Researcher: Which surface of the target does this nanobody cover? The target is 5-formyltetrahydrofolate cyclo-ligase from Nocardia, possibly one domain of it.

Target: MEMPGERTKYAWRSHILAARAQVTPSEHAVEAAALAAAIGPLAGADDVVCAYVPIRGEPGDLRMLDALRVRDATVLLPVTGEPGPLSWARYEGADSLRKARFGLREPTTPTLPPETVATATTILVPALAVDRRGVRLGRGAGYYDRTLGAAGSGARLIAVVRDDELVDHLPEEPHDRRMGWALTPGGGLCELGR

Starting binder: QVQLVESVGGLVQPGDSLRLSCAASGPILRILSMAWFRQVPGKEREFVSHIRSNGFINYADSVEGRFTISRDSAKRTVYLQMNTLAPEDTAAYYCAAWVWARDPNGNPILIASWGQGTLVTVSS

Backbone model:
């Protein structure tokens, strides 16, 4: 008998990564523009958004972050470093990013401690997929889980995925934090967990 | 320099109440949020409560219903009212603030500042 949770996660990850590998630059650009248009209205001057810089293959690009800044939201990005809870720094636009380890980009602004995530009103969470209950499939266990555990209970947790990556059901681990929303290019912001 | 100064903690009996305060001072443009954390020696620092400038409040599950965070914006002060104290609440309590300040060039920057901590002991 197969080990259902682990084999099912592996199959999901393989399927999604293979599909993402087929996304053309033109398709990616159209999806990124749609995500930026959908995310801008989500936050304003009183909001703190913990976000990320999408990497190769992930939906979205810096326009998503710039859309938040245009509305005067405080946008925080993770700072690459040693294993452990993520540190943060303020995003001030593309010119404020520099290359860091592993091909990532991070802000040149002062580093804020990991506890800063407690100030977030919204957290954009990278995901390979998310289901209607809010179960998130990431690239591997533990990447965001410690950070999400430190977030305030009132923060909106938003998984950013492609249209086909909002699915009906994913395997769940006992300690996984569920997402309250999905953001997709075609559907915009979708509430989860009903 | 942005500084946070906590009130003196104390030694109390189980079931007692205690109120902590923390005042922020220095060249602050605006306070984004203030929070309380606590730490038992040998353990990681633990979130207790957080209040944002817009009034949003959040609590750790372990203290919700017993602790109340509030603030006085004019005094740049945050308070933690701790009711129904139990021995597991014994810790050093730290105030934290995220504030907008100016760097040496006059540009706004967001910084985090911490108090030195104050000991609260609940006897068993």
């Amino acid at each position: 008998m197969e080990m259902p949770g682990e084999r099912t996660k592996y199959a999901w990850r393989s399927h999604i990564l293979a599909a993402r590998a087929q996304v053309t630059p033109s398709e990616h650009a159209v999806e990124a523009a749609a995500l930026a248009a959908a995310i801008g209205p989500l936050a304003g001057a009183d909001d703190v958004v913990c976000a990320y810089v999408p990497i190769r293959g992930e939906p979205g690009d810096l326009r998503m972050l710039d859309a938040l800044r245009v509305r005067d939201a405080t946008v925080l990005l993770p700072v690459t470093g040693e294993p452990g809870p993520l540190s943060w720094a303020r995003y001030e636009g593309a010119d404020s990013l520099r290359k860091a380890r592993f091909g990532l980009r991070e802000p040149t602004t002062p580093t804020l401690p990991p506890e800063t995530v407690a100030t977030a009103t919204t957290i954009l969470v990278p995901a390979l997929a998310v289901d209607r209950r809010g179960v998130r499939l990431g690239r591997g266990a533990g990447y965001y889980d410690r950070t999400l555990g430190a977030a305030g209970s009132g923060a909106r947790l938003i998984a950013v995925v492609r249209d086909d990556e909002l699915v009906d059901h994913l395997p769940e681990e006992p300690h996984d934090r569920r997402m309250g929303w999905a953001l997709t290019p075609g559907g915009g912001l979708c509430e989860l967990g009903r | 320099q942005v500084q946070l100064v906590e009130s003196v903690g104390g030694l109390v009996q189980p079931g007692d109440s205690l109120r902590l305060s923390c005042a922020a001072s220095g060249p602050i443009l605006r306070i984004l949020s203030m929070a309380w954390f606590r730490q038992v020696p040998g353990k990681e620092r633990e979130f207790v409560s957080h209040i944002r400038s817009n009034g949003f409040i959040n609590y750790a599950d372990s203290v919700e219903g017993r602790f109340t965070i509030s603030r006085d914006s004019a005094k740049r002060t945050v308070y933690l009212q701790m009711n129904t104290l139990a021995p597991e609440d014994t810790a050093a309590y730290y105030c934290a603030a995220w504030v907008w300040a100016r760097d040496p060039n006059g540009n706004p920057i967001l910084i985090a500042s911490w108090g030195q901590g104050t000991l609260v002991t609940v006897s068993s």

Modeller: It covers a short helical stretch carrying target E115, T116, A118 and T119, plus nearby strands and loops. Binder framework residues F37 and W114 rest on E115, and F47 on A118, with the CDRs contacting the helix and its surroundings. Numbering is sequential along each chain, not by an antibody scheme. Every structure and binding verdict here comes from computation, not experiment.

Researcher: What does H50I/W98L/I111L do, written as H50->I/W98->L/I111->L?

Modeller: That variant is less likely to bind than the starting design, by the model. Binder H50 loses its hydrogen bond to the target's A118 backbone, and W98 loses one to T116, along with packing on E115 and T116. Both replacements still touch T119, but neither side chain can hydrogen-bond. New bonds to target A45 and D46 apparently don't compensate, and the start remains the baseline.

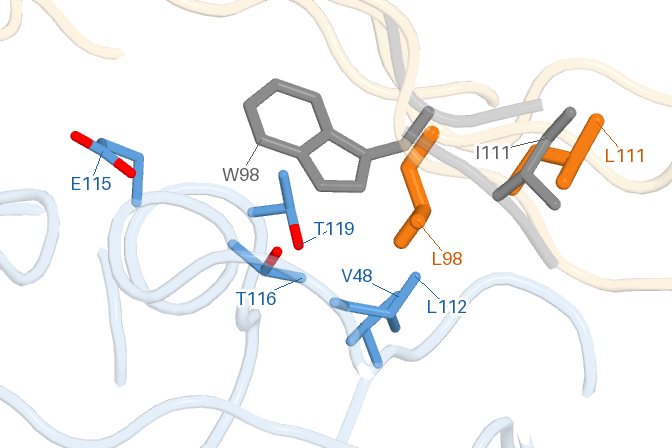
W98->L and I111->L near target V48, L112, E115, T116 and T119, with old side chains gray, new ones orange and target residues blue. Each close-up shows one of several predicted models, with close polar atoms joined by dashes; the text follows the consensus of the predictions, so the two can differ.

Researcher: What about W100->G/L110->N/I111->P in CDR3?

Modeller: By the model, it is far less likely to bind. In the baseline, W100 lies against target R90 and L110 against target L112, while the variant has no reliable placement. Lost nonpolar surface or an altered loop backbone could be responsible.

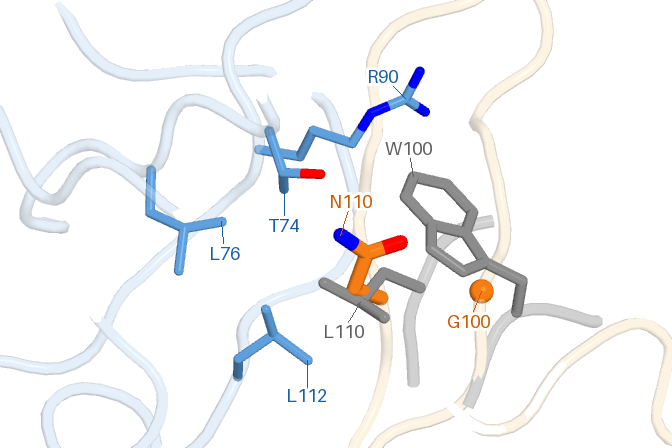
L110->N and W100->G overlaid on the baseline pose, near target T74, L76, R90 and L112.

Researcher: And R52->Y in CDR2?

Modeller: Predicted binding becomes much less likely. Binder R52 hydrogen-bonds to the target's T119 backbone and leans on T121. With tyrosine, no convincing complex emerges, perhaps because a rigid ring cannot follow arginine's path to that backbone.

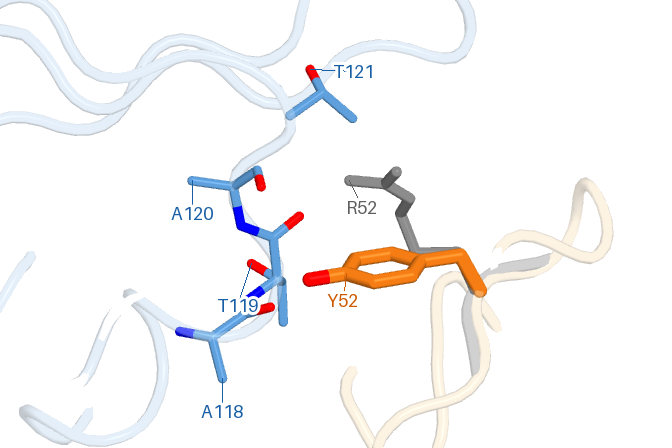
R52->Y overlaid on the baseline pose, beside target A118, T119, A120 and T121.

Researcher: How does A112->Q fare in CDR3?

Modeller: The model makes it far less likely to bind. Binder A112 sets its methyl group against target P113, and the variant finds no dependable pose. A longer, polar side chain may not fit so close to the proline ring.

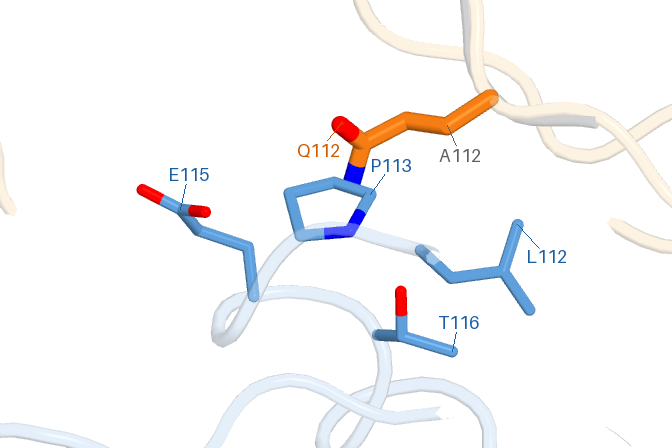
A112->Q overlaid on the baseline pose, near target L112, P113, E115 and T116.

Researcher: What happens with S33->E/N54->A/F56->Y?

Modeller: It is much less likely to bind, by the model. Binder S33 in CDR1 only grazes target T119, N54 in CDR2 grazes D46, and F56 rests on G154. The variant cannot be placed with confidence, and the added charge, lost amide and new hydroxyl can't be judged separately.

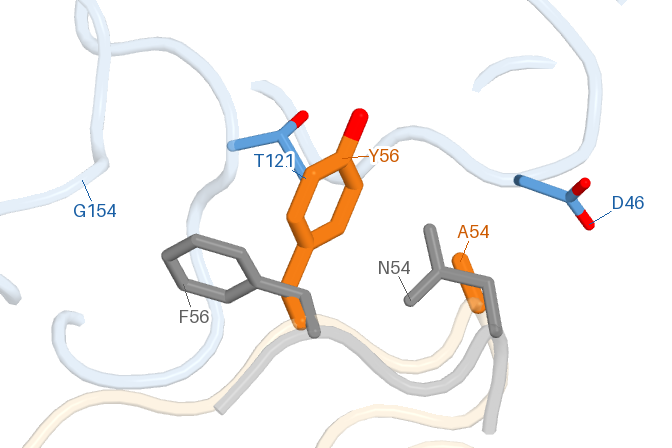
F56->Y and N54->A overlaid on the baseline pose, near target D46, T121 and G154.

Researcher: And W98->L by itself?

Modeller: The predicted chance of binding drops sharply. This CDR3 tryptophan spans target E115, T116 and T119 and hydrogen-bonds to T116. Leucine offers less surface and no donor, which plausibly explains why the pose becomes uncertain. The first variant includes this mutation yet suffers less, so context matters.

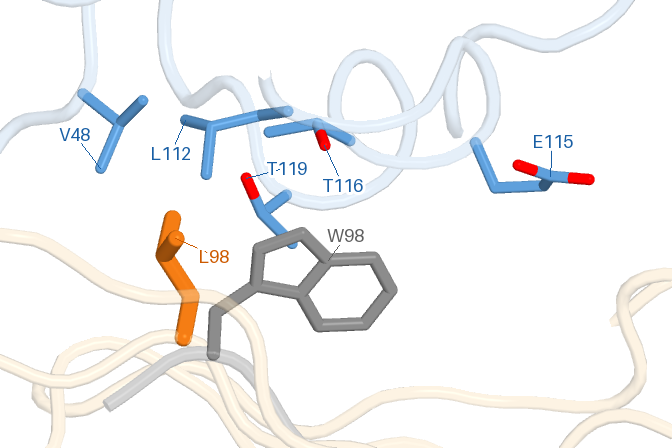
W98->L, with target V48, L112, E115, T116 and T119.

Researcher: What about R30->S/R52->F/F56->K?

Modeller: Binding is far less likely, by the model. The binder moves to another site, with F52 against target H15, A18, A19 and Q22, and K56 against Q22. Position 30 in CDR1 has no stable contact either way. Phenylalanine cannot make R52's hydrogen bond to T119, which may contribute to the move.

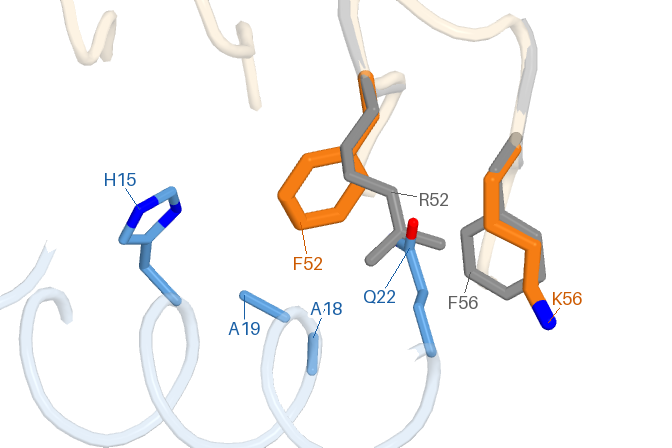
R52->F and F56->K, with the old binder overlaid on the new pose, near target H15, A18, A19 and Q22.

Researcher: How about L32->I in CDR1?

Modeller: The model rates it much less likely to bind. Leucine and isoleucine both sit against target V48, so the contacts don't explain the size of the loss.

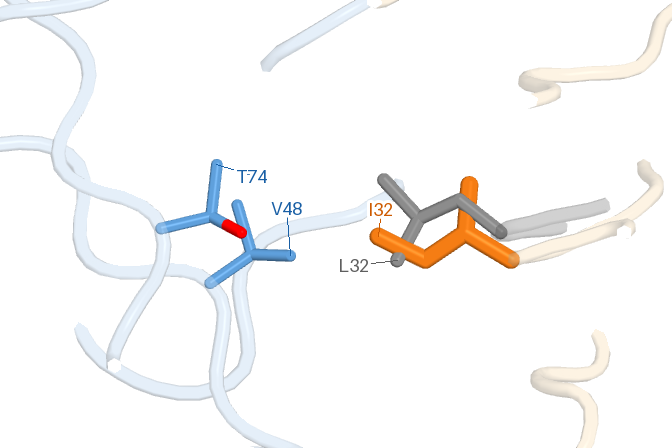
L32->I, with target V48 and T74.

Researcher: And L110->F?

Modeller: It is about as likely to bind as the baseline, by the model. The ring keeps the contact with target L112 and extends to T74 and L76. Binder W100 also gains packing and a hydrogen bond at T74, and R30 bonds to the target's A45 backbone. There seems to be room for a larger hydrophobic group, but no net benefit, so L110 stays.

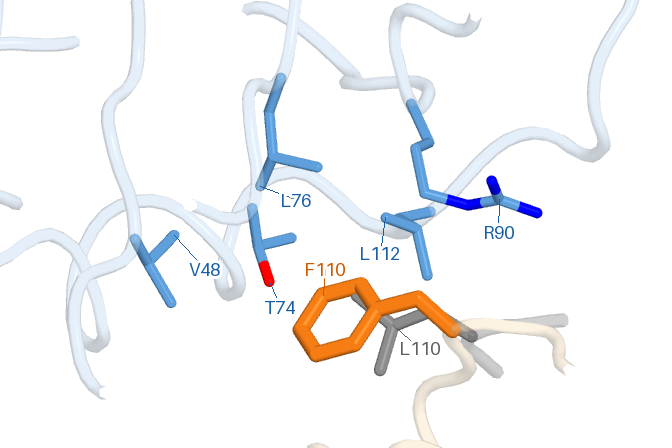
L110->F among target V48, T74, L76, R90 and L112.

Researcher: What does R30->S/R52->K/A112->Q give?

Modeller: A variant far less likely to bind, by the model, and without a trustworthy pose. Lysine keeps R52's charge but lacks the flat guanidinium group that can reach the target's T119 backbone. However, A112->Q is very damaging alone, so this says little about lysine.

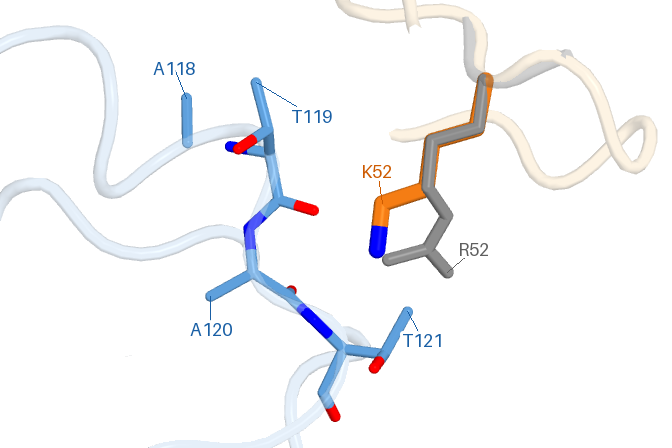
R52->K overlaid on the baseline pose, beside target A118, T119, A120 and T121.

Researcher: And F56->I/P108->G/I111->L?

Modeller: Modelled binding is much less likely. Position 56 loses its contact with target G154, and position 108 in CDR3 loses its faint touch on R90 and E92. Position 111 still just brushes target L112. Glycine may also loosen a loop that proline stiffens, though the causes can't be separated.

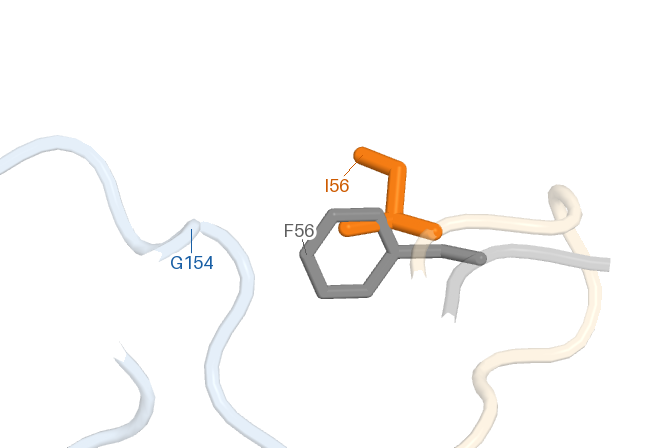
F56->I, with target G154.

Researcher: What about W100->E?

Modeller: This variant is more likely to bind, by the model. Where tryptophan lies against target R90, glutamate forms a salt bridge with it. Binder I109 gains packing on target P110, and binder L110 on R90. Charge pairing appears to outweigh the losses: L32 on target V48, W98 on E115, and R52's bond to T119. This becomes the baseline.

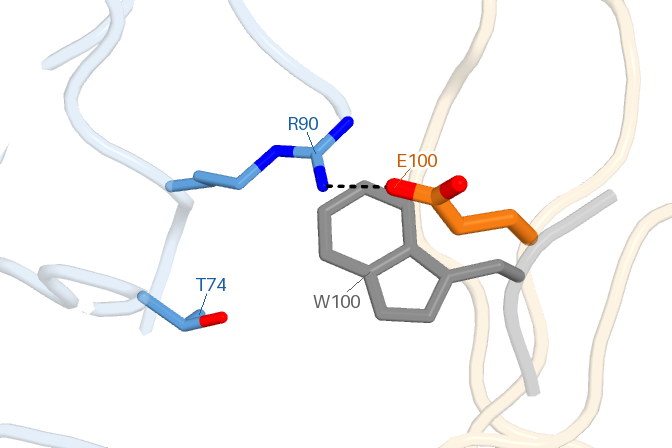
W100->E, with target T74 and R90.

Researcher: From there, how does L32->I/N58->S/I109->M do?

Modeller: It is less likely to bind than the new baseline, by the model. Position 32 loses a slight touch on target T74, and position 58 in CDR2 shifts from grazing G154 to grazing G152 and S153. Methionine keeps the contact with target P110, and W98 regains E115. These small shifts don't clearly explain the decline, although L32->I also hurts alone in the starting design.

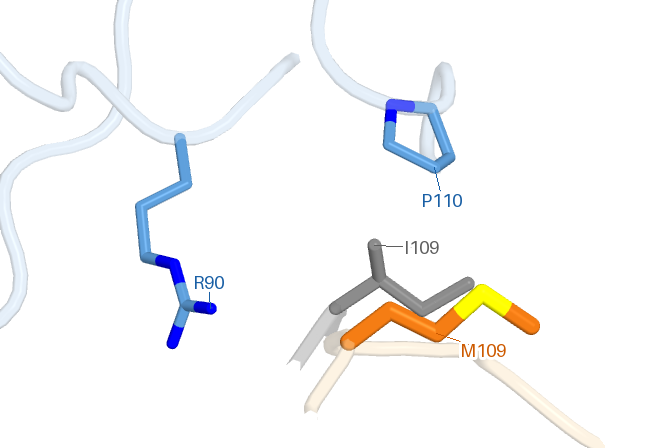
I109->M, with target R90 and P110.

Researcher: And P108->W/I111->E/A112->F?

Modeller: The model finds it far less likely to bind and gives no firm pose. Binder P108 and I111 only skim target R90 and L112 in the baseline, whereas A112 sits against P113. Phenylalanine might crowd that spot, but the other mutations could also disturb CDR3.

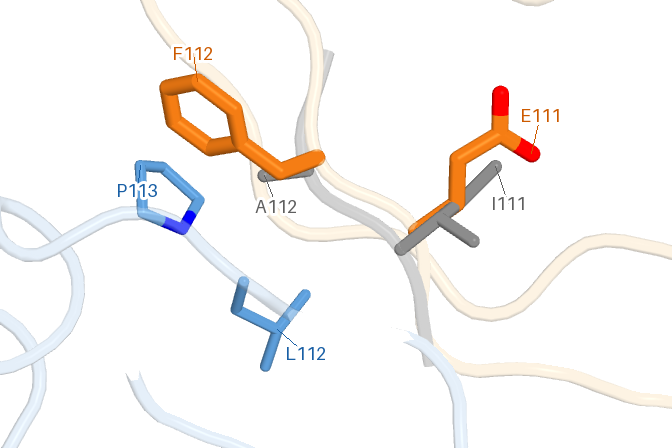
A112->F and I111->E, near target L112 and P113.

Researcher: What happens with S33->G/N54->D/E100->P?

Modeller: Binding becomes much less likely, by the model, with no settled placement. Proline removes the salt bridge to target R90. Binder N54 now rests on target D46, so aspartate there would bring like charges together. Either could matter, as could glycine at position 33, beside target T119.

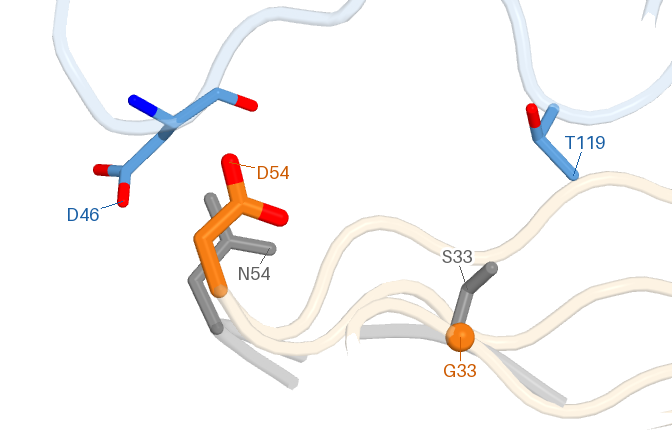
N54->D and S33->G overlaid on the baseline pose, near target D46 and T119.

Researcher: And A112->G?

Modeller: Its predicted likelihood of binding falls steeply, and the pose is no longer reliable. Glycine removes the methyl group touching target P113 and frees the backbone. Together with the glutamine and phenylalanine variants, this suggests a snug spot that needs a small side chain.

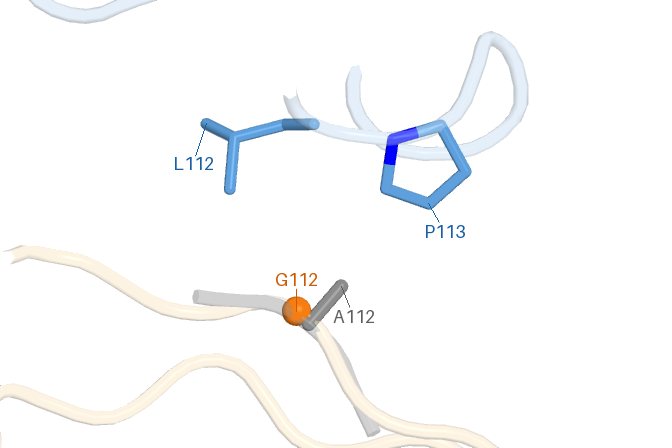
A112->G, with target L112 and P113.

Researcher: What about R52->N/N54->S/F56->R?

Modeller: By the model, it is more likely to bind. In this baseline R52 hydrogen-bonds to the target's D46 backbone, and the shorter asparagine keeps that bond. S54 rests on D46 as N54 does. F56 has no lasting contact, whereas R56 lies along target T121 and hydrogen-bonds to the G154 backbone. That new contact is a plausible source of the gain, though no variant isolates it. All three mutations are kept.

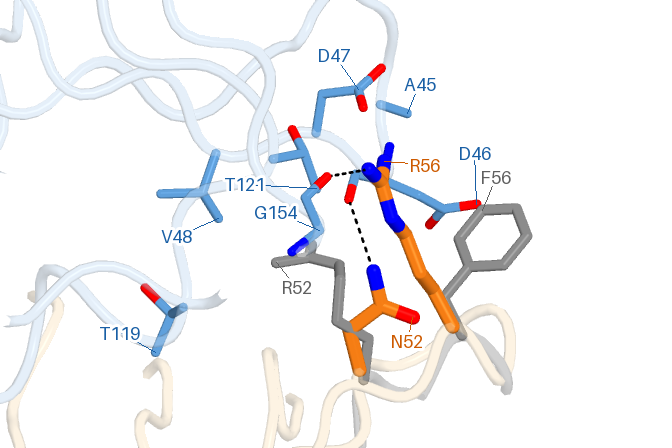
R52->N and F56->R, near target A45, D46, D47, V48, T119, T121 and G154.

Researcher: Which design is best overall?

Modeller: The one carrying R52->N/N54->S/F56->R/W100->E. It is far more likely to bind than the start, by the model, and its predicted interface is confident.

Final binder: QVQLVESVGGLVQPGDSLRLSCAASGPILRILSMAWFRQVPGKEREFVSHINSSGRINYADSVEGRFTISRDSAKRTVYLQMNTLAPEDTAAYYCAAWVEARDPNGNPILIASWGQGTLVTVSS

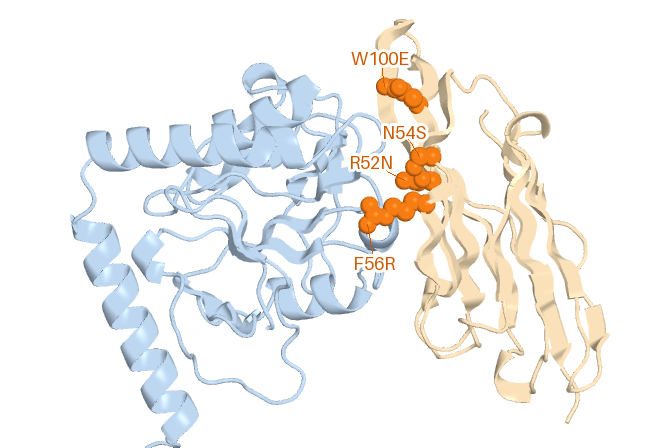
The whole final complex, with the target pale blue, the binder pale orange and side chains that differ from the start as orange spheres.

Researcher: So what does this target want from a binder?

Modeller: The predictions favor a largely aromatic core against the target helix. Binder F37 and W114 cover E115, F47 covers A118, H50 touches T119, and W98 packs on T116 and T119 while hydrogen-bonding to T116. Along the neighbouring loop, they favor nonpolar side chains: I109 on target P110, L110 on target L112, and specifically alanine at 112 against P113.

Around that core, they favor polar partners. Glutamate at binder 100 pairs with target R90, the only gain traced to a single mutation. In CDR2, N52, S53 and S54 meet target D46, while R56 and N58 hydrogen-bond to the G154 backbone. Binder R30 sits near the like-charged target R90, a possible remaining weakness.

The predictions argue against shrinking W98 to leucine, enlarging or removing the side chain of A112, and placing isoleucine at 32 or an aromatic ring at 52, at least in the backgrounds tried. Extra hydrophobic contact alone, as with phenylalanine at 110, brings no predicted gain.